Biochemist: The target is a peptidase M15A C-terminal domain-containing protein from Ignavibacteria: MRLTANFYLSEFTTSQVAERNGFRNEPNEKQIENLRLLCVNVLQPLREIISVPIIISSGFRSFVVNAAVGGRFNSQHLEGKAVDFTLPGMNLKEVFELIPKHFSFDQLIYEFEKWIHVSWNGEKNRNELLIAKKVYGVTKYERV

The starting minibinder, 76 residues long, is: MSASERLMREFAERFDFFARFLREMADNGDISEDEATDIIQLMQVIIRLYVRLRNNSDDDDDDDDDDDDDDDDDRP

Backbone model:
Amino acid sequence: MRLTANFYLSEFTTSQVAERNGFRNEPNEKQIENLRLLCVNVLQPLREIISVPIIISSGFRSFVVNAAVGGRFNSQHLEGKAVDFTLPGMNLKEVFELIPKHFSFDQLIYEFEKWIHVSWNGEKNRNELLIAKKVYGVTKYERV
Amino acid sequence: MSASERLMREFAERFDFFARFLREMADNGDISEDEATDIIQLMQVIIRLYVRLRNNSDDDDDDDDDDDDDDDDDRP
């Protein structure tokens, strides 16, 4: 299923954790619509600005997939409202700093210097900008 | 598919259903949000243990699609 010009549903539902364990990772219609809204409002316009492929490392998660990866019980990934992505060959931090200049969002997080997490919640968007770090093995969130 | 693999899929499906059921009970006020959270978090521990034991403790870290463990409305 094509969500927008450059994004297909399979990019958000493919999970090696699901395949290895025989878990289902299939969003319902509401969760698919949430993914589409995230694409329309953030990912697709961003893709057009940067002109580099956006690689989805984590999108929609079923409960059991979320549990298996250590996700929180109330993760926005459970509702198709969040994605984690990388940008091979680009400075990820610079793109993290670019996004707030062009888009609104619920949360935008630069996680462990390894990926960007972005979420969309429509009219309830908080525009929260965070950096996640490991400090002595503990995750610490810092507001930017 | 082996018998153990079939049982694992049924187990996972029942956990997924039960987690949704607990959320509905909390939304309806039948249990508190804290009670639902505690049970769901316990279920997550069980799933992680189950996955580890199935994989024989072999490099579960490589499958970490690491997420933001603090993805809720009360984030700092």
């Amino acid at each position: 299923m094509r969500l927008t010009a450059n994004f297909y549903l399979s990019e958000f539902t493919t999970s090696q954790v699901a395949e290895r364990n025989g878990f289902r990772n299939e969003p319902n219609e509401k969760q698919i619509e949430n993914l589409r809204l995230l694409c329309v409002n953030v990912l697709q316009p961003l893709r057009e600005i940067i002109s580099v492929p956006i690689i989805i490392s984590s999108g929609f998660r079923s409960f059991v997939v979320n549990a298996a990866v250590g996700g929180r019980f109330n993760s926005q990934h459970l509702e198709g409202k969040a994605v984690d992505f990388t940008l091979p060959g680009m400075n990820l931090k610079e793109v993290f700093e670019l996004i707030p200049k062009h888009f609104s969002f619920d949360q935008l997080i630069y996680e462990f210097e390894k990926w960007i997490h972005v979420s969309w919640n429509g009219e309830k968007n908080r525009n929260e900008l965070l950096i996640a770090k490991k400090v002595y093995g503990v995750t610490k969130y810092e507001r930017v | 598919m082996s018998a153990s693999e079939r049982l694992m899929r049924e187990f996972a499906e029942r956990f997924d259903f039960f987690a949704r059921f607990l959320r509905e009970m909390a939304d309806n006020g039948d249990i508190s949000e804290d009670e639902a959270t505690d049970i769901i978090q316990l279920m997550q521990v069980i799933i992680r243990l189950y996955v580890r034991l199935r994989n024989n403790s072999d490099d579960d870290d490589d499958d970490d699609d690491d997420d933001d463990d603090d993805d809720d409305d009360d984030r700092p």

Where do they meet?

Structural biologist: Every structure and binding outcome here comes from prediction, with nothing measured experimentally. Two binder helices lie against the target's Phe23, Phe63, Val64, Ala67 and Phe73. An aspartate-rich binder tail reaches toward target Arg72, Trp115, Arg126 and Tyr141. Each edit is made to the binder and judged against the parent sequence, the best design so far.

Biochemist: The first trial changes aspartate 68 to alanine. What does that aspartate face?

Structural biologist: It sits in the tail, near the like charge of target Asp84. The edit is predicted to be neutral. Alanine only grazes target Arg61, Val69 and Trp115, so that repulsion probably costs little.

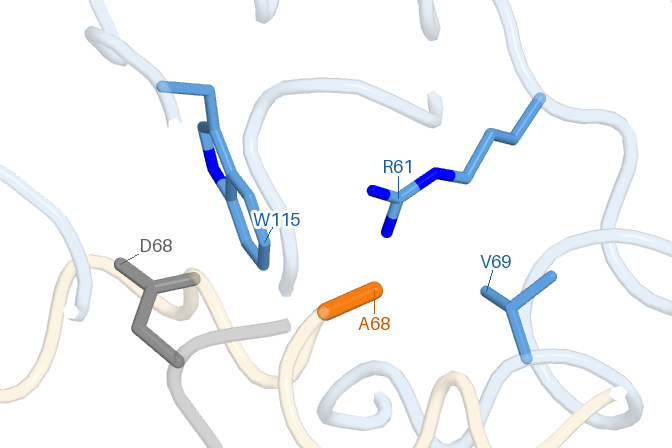
Aspartate 68 to alanine near target Arg61, Val69 and Trp115, with the old side chain gray, the new orange and target residues blue. The close-ups each come from a single predicted structure, whose polar contacts are dashed; the text goes by what most predictions agree on, which may be fewer bonds.

Biochemist: And aspartate 71 to glutamate?

Structural biologist: This tail aspartate hydrogen-bonds to the backbone of target Gln76. The modelled interaction stays about as strong. Glutamate merely brushes target Arg72 and Tyr141, suggesting the bond is dispensable.

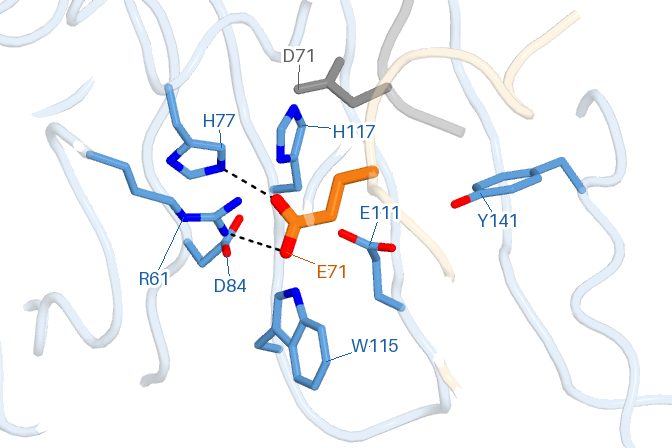
Aspartate 71 to glutamate, with target Arg61, Trp115 and Tyr141.

Biochemist: What about phenylalanine 15 to methionine, in the first helix?

Structural biologist: The ring makes only glancing contact with target Phe63 and Val64. The edit is predicted to improve binding and enters the parent sequence. Methionine packs against Phe63, while binder Asp16 settles on Val64 and binder Arg54 bonds to the target's Asn21 backbone. A flexible hydrophobic chain may fit here more easily than a rigid ring.

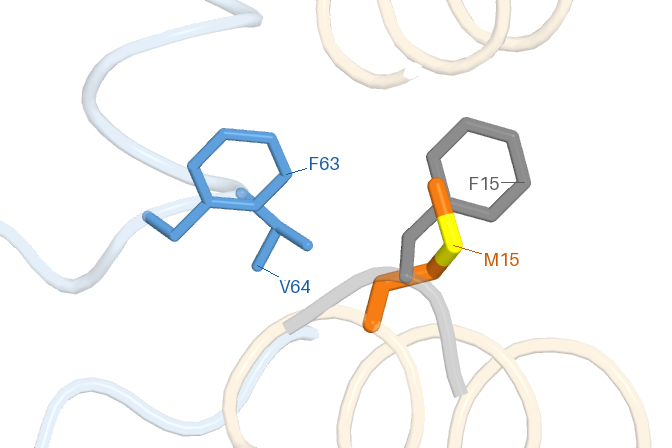
Phenylalanine 15 to methionine beside target Phe63 and Val64.

Biochemist: What happens with aspartate 74 to glutamate?

Structural biologist: The aspartate, in the tail, skims target Arg72 and Tyr141. Expected affinity is essentially unchanged. Glutamate rests on Tyr141, but binder Asp70 now approaches the like charge of target Glu111, perhaps offsetting any gain.

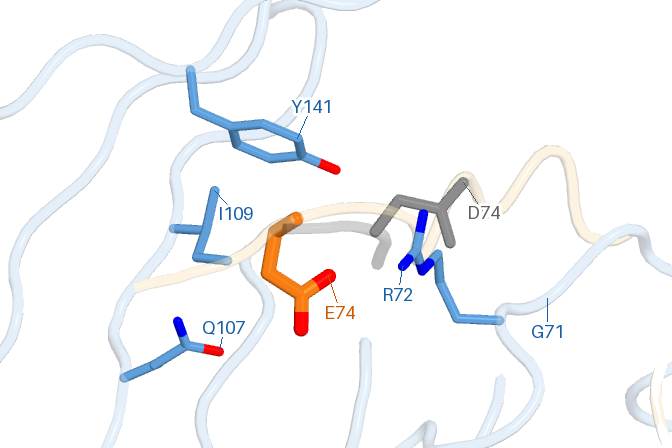
Aspartate 74 to glutamate near target Arg72, Ile109 and Tyr141.

Biochemist: And aspartate 64 to glutamate?

Structural biologist: That tail position has no lasting target contact. The modelled interface is no better or worse. Glutamate finds no partner either, so its extra length probably goes unused.

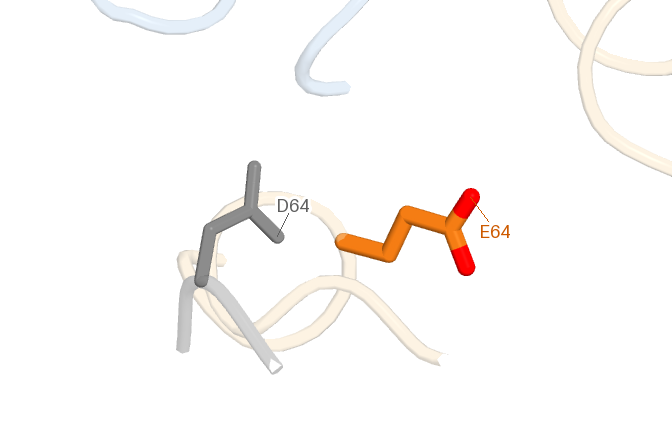
Aspartate 64 to glutamate, with no target residue close enough to show.

Biochemist: Suppose a tail charge goes, with aspartate 70 to asparagine?

Structural biologist: In the current parent sequence, Asp70 holds no stable contact. The edit is predicted to be neutral. Asparagine's backbone bonds to target Tyr141, an interaction that needs no particular side chain.

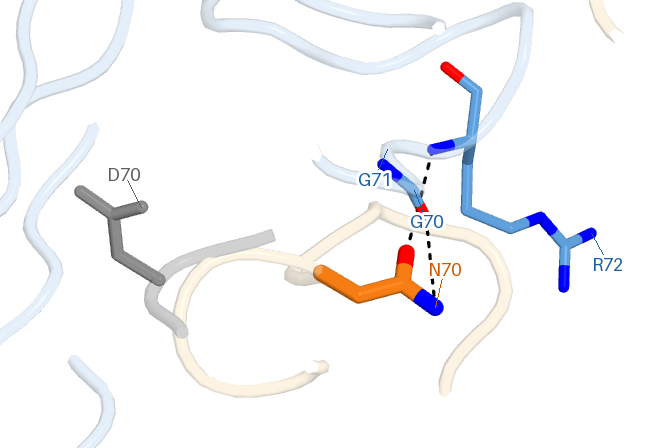
Aspartate 70 to asparagine near target Gly70, Gly71 and Arg72.

Biochemist: And next door, aspartate 71 to asparagine?

Structural biologist: Asp71 now just brushes target Arg61. Predicted binding hardly moves, and asparagine has no persistent partner. With glutamate also neutral, neither length nor charge seems important here.

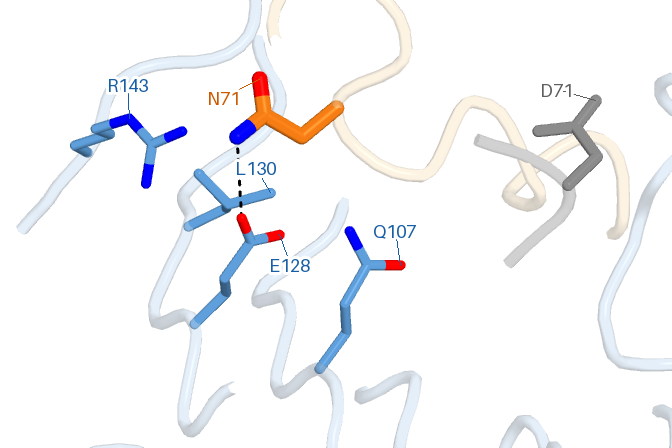
Aspartate 71 to asparagine, with target Gln107, Glu128, Leu130 and Arg143.

Biochemist: In the second helix, what does isoleucine 40 to leucine do?

Structural biologist: Isoleucine lies against target Phe63. The modelled interaction gets stronger, so leucine is carried forward. It reaches both Phe63 and Phe73, and binder Arg48 gains a bond to the target's Gly71 backbone, although binder Met15 leaves Phe63 and binder Ile47 leaves target Phe23. Branching farther from the backbone probably lets leucine span the two rings.

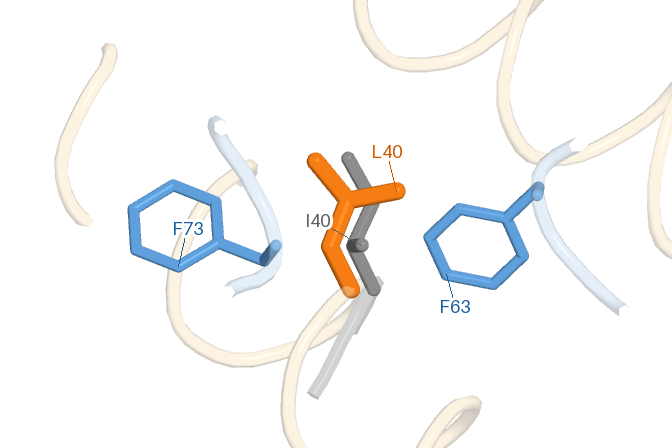
Isoleucine 40 to leucine with target Phe63 and Phe73.

Biochemist: The next trial combines methionine 43 to leucine, glutamine 44 to alanine and aspartate 74 to glutamate.

Structural biologist: In the second helix, Met43 contacts target Phe63, and Gln44 covers Phe63, Ala67 and Phe73. Asp74 is unengaged. The modelled interface deteriorates. Leu43 keeps Phe63, Ala44 scarcely reaches Phe63 or Ala67, and Glu74 stays free. The binder shifts, losing the Leu40 contact with Phe73 and the Arg48 bond to Gly71. Shortening glutamine is the likeliest cause, though it isn't isolated.

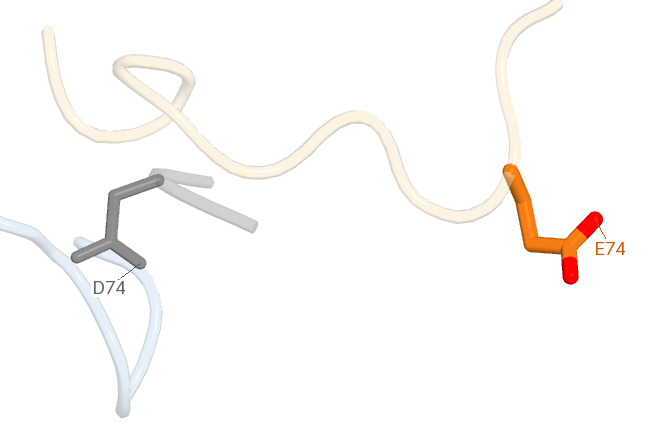
Aspartate 74 to glutamate, with no target residue in range.

Biochemist: How about alanine 12 to serine, leucine 40 to phenylalanine and aspartate 73 to arginine?

Structural biologist: Ala12, in the first helix, touches target Phe23 and Val64. Leu40 spans Phe63 and Phe73, and the tail's Asp73 forms a salt bridge with target Arg72. Together the edits are expected to reduce affinity. Ser12 trades Val64 for a bond to the target's Arg24 backbone, and Arg73 exchanges the salt bridge for target Tyr141. Phe40 keeps both rings, but binder Thr37 and Gln41 lose Phe73. Crowding or the lost charge pair could be responsible.

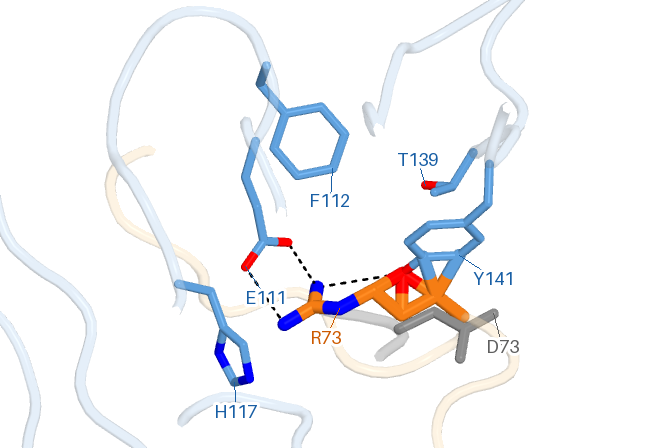
Aspartate 73 to arginine near target Glu111, His117 and Tyr141.

Biochemist: And methionine 15 to valine, threonine 37 to isoleucine and arginine 48 to alanine?

Structural biologist: Met15 now rests on target Val64. In the second helix, Thr37 meets target Phe73, and Arg48 bonds to the target backbone at Ala67 and Gly71. This set is predicted to impair binding. Val15 touches Phe63 and Val64, and Ile37 keeps Phe73, but alanine cannot replace arginine's hydrogen bonds. Binder Ile47 also loses Phe63. Those losses may matter, though no single edit can be blamed.

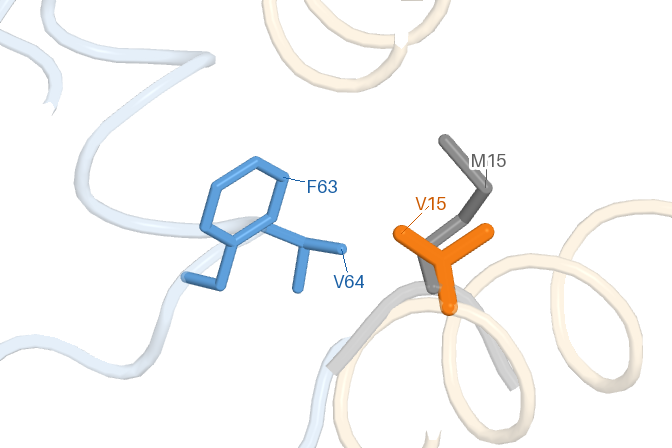
Methionine 15 to valine beside target Phe63 and Val64.

Biochemist: What of aspartate 58 to arginine with aspartate 67 to glutamate?

Structural biologist: Asp58, late in the second helix, has no regular partner, while the tail's Asp67 leans on target Trp115. The pair is predicted to be neutral. Arg58 grazes target Arg20. Glu67 hydrogen-bonds to target Ser15 and the Gln16 backbone and packs against Val17, Ser58 and Val69. These contacts don't explain the flat outcome.

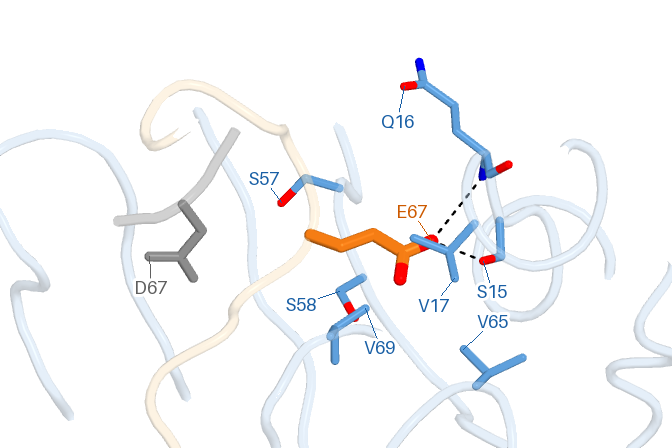
Aspartate 67 to glutamate among target Ser15, Gln16, Val17, Ser58 and Val69.

Biochemist: And aspartate 67 to glutamate alone?

Structural biologist: Starting from the same Trp115 contact, expected affinity again holds level. The binder shifts, and glutamate only skims target Val69. Such different placements of one edit suggest a mobile tail.

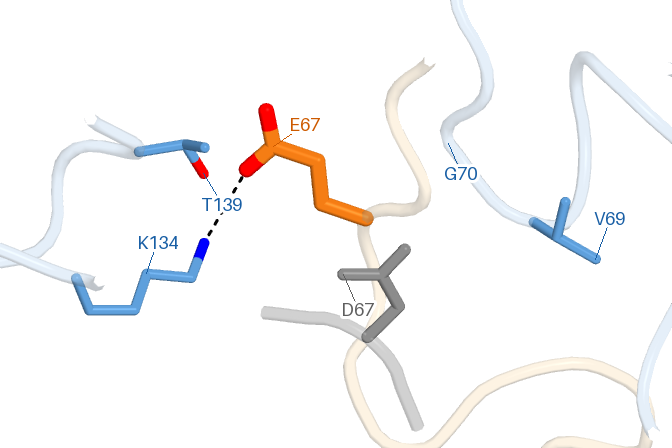
Aspartate 67 to glutamate near target Val69 and Gly70.

Biochemist: What happens with arginine 23 to lysine and isoleucine 47 to arginine?

Structural biologist: Arg23, in the first helix, bonds to the target's Phe73 backbone. Ile47, in the second, nestles against target Phe63, Val64 and Ala67. The modelled interaction gets far weaker, and no reliable binding arrangement emerges, so new contacts can't be assigned. Putting a charge against that hydrophobic patch is a plausible cause, though lysine may contribute.

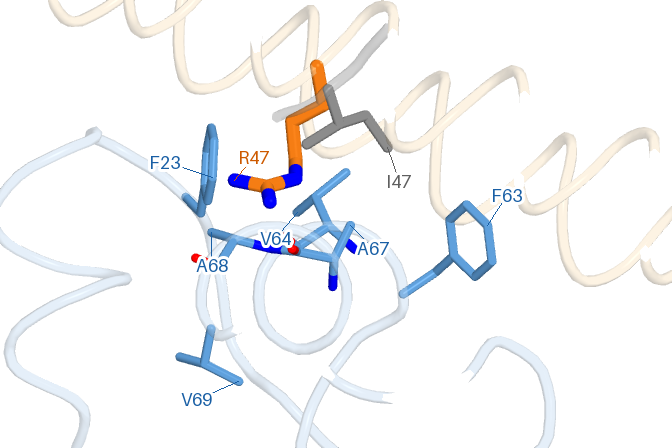
Isoleucine 47 to arginine, overlaid on the parent's pose near target Phe63, Val64 and Ala67.

Biochemist: Then alanine 12 to glycine, alanine 19 to histidine and aspartate 74 to glutamate?

Structural biologist: In the first helix, Ala12 contacts target Phe23 and Val64, and Ala19 contacts Phe63. Asp74 is free. The combination is predicted to be beneficial, and all three edits join the parent sequence. Gly12 keeps only faint contact, His19 lies against Phe63, and Glu74 meets target Arg72. Binder Gln44 takes over the bond to the Phe73 backbone from binder Arg23. Histidine may offer Phe63 a broader surface, but its share can't be separated.

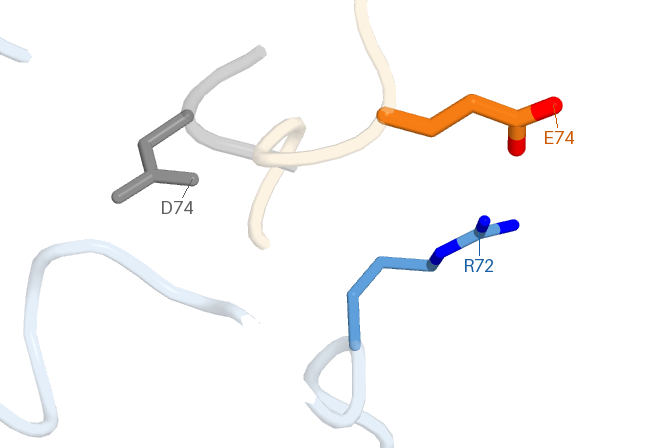
Aspartate 74 to glutamate beside target Arg72.

Biochemist: What about leucine 40 to methionine, isoleucine 47 to lysine and proline 76 to valine?

Structural biologist: Leu40 bridges target Phe63 and Phe73, Ile47 covers Phe63, Val64 and Ala67, and the terminal Pro76 rests on target Tyr141. These edits are expected to reduce affinity sharply, leaving no trustworthy placement for the binder. Both trials that put a positive charge at 47 lose the predicted arrangement, which suggests this position needs a hydrophobic residue, although both include other edits.

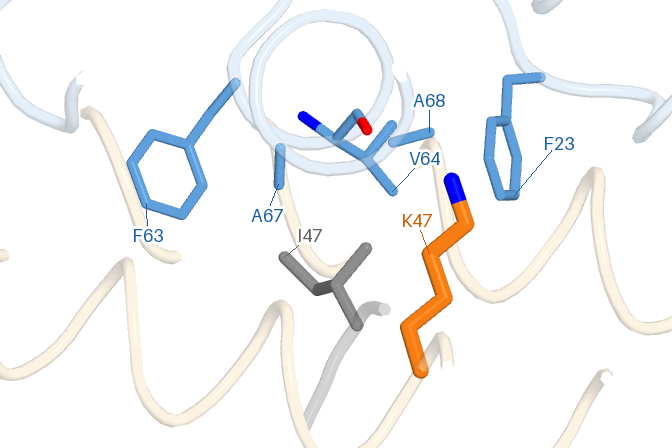
Isoleucine 47 to lysine, overlaid on the parent's pose near target Phe63, Val64 and Ala67.

Biochemist: And aspartate 16 to asparagine with threonine 37 to alanine?

Structural biologist: Asp16, in the first helix, bonds to the target backbone at Phe63 and Val64 and packs on Val64. Thr37 touches target Phe73. The modelled interface improves, and both edits are kept. Each new residue retains those contacts. Binder Gln44 now bonds to target Asn66 and the Gly71 backbone instead of Phe73, while binder Arg48 gives up Gly71 and packs against Ala67. A neutral amide may be cheaper to bury, or alanine may let the helix settle.

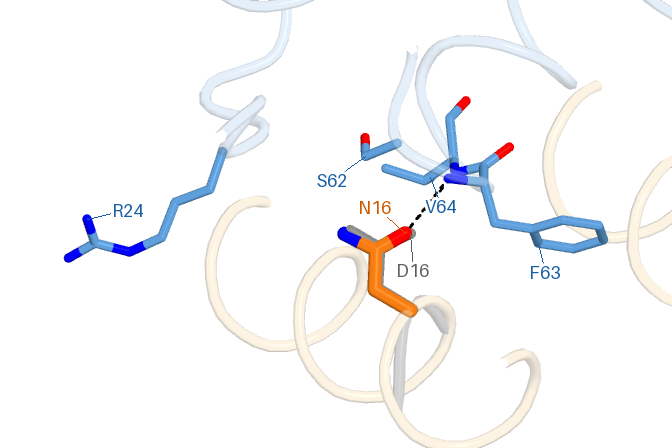
Aspartate 16 to asparagine near target Ser62, Phe63 and Val64.

Biochemist: What does aspartate 72 to glycine do?

Structural biologist: This tail aspartate lies against target Tyr141. Predicted binding is much the same. Glycine hardly reaches the ring, so that contact probably contributes little.

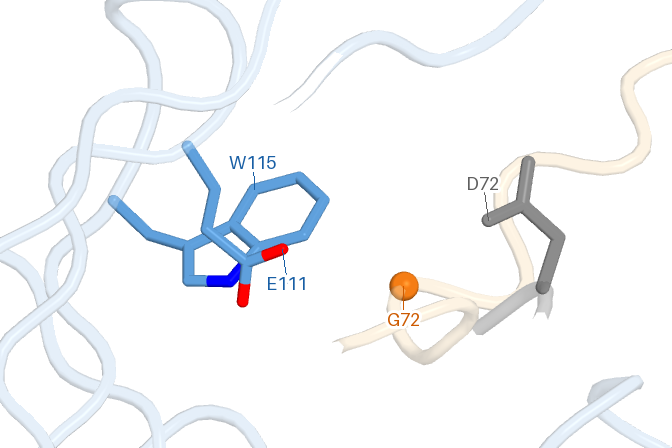
Aspartate 72 to glycine, with target Glu111 and Trp115.

Biochemist: Which design comes out best overall?

Structural biologist: The one carrying Gly12, Met15, Asn16, His19, Ala37, Leu40 and Glu74. It is predicted to bind far better than the start, with a confidently modelled interface: MSASERLMREFGERMNFFHRFLREMADNGDISEDEAADILQLMQVIIRLYVRLRNNSDDDDDDDDDDDDDDDDERP

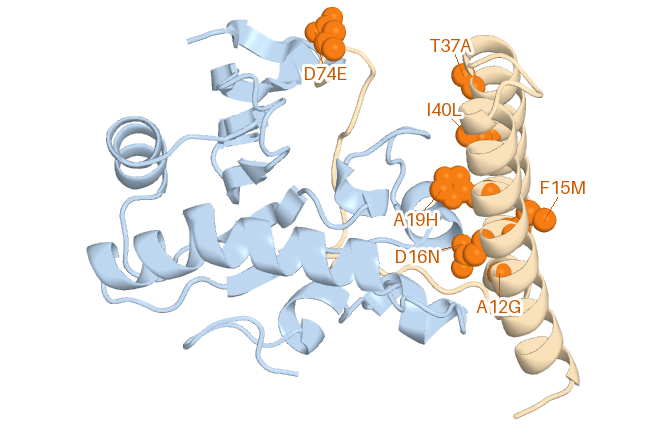
The final complex, with the target pale blue, the binder pale orange and changed side chains as orange spheres.

Biochemist: So what does this target want from a binder?

Structural biologist: The predictions favor close helical packing on target Phe63, Val64, Ala67 and Phe73. That means leucine at binder position 40 spanning both rings, and hydrophobic Met43 and Ile47 alongside. Methionine is preferred to phenylalanine at 15, while binder Met8 and Val51 cover target Asn21 and Phe23. Histidine at 19 and small residues at 12 and 37 fit, though their support comes only from combined edits.

Around that core, the predictions favor side chains that hydrogen-bond to the target backbone, namely Asn16, Gln44 and Arg48. Binder Arg75 ends up salt-bridged to target Glu111, but every edit confined to the tail is predicted to be neutral. Judging from combined edits, the things to avoid are a positive charge at 47 above all, then trimming 44 or 48 to alanine, and possibly an aromatic ring at 40.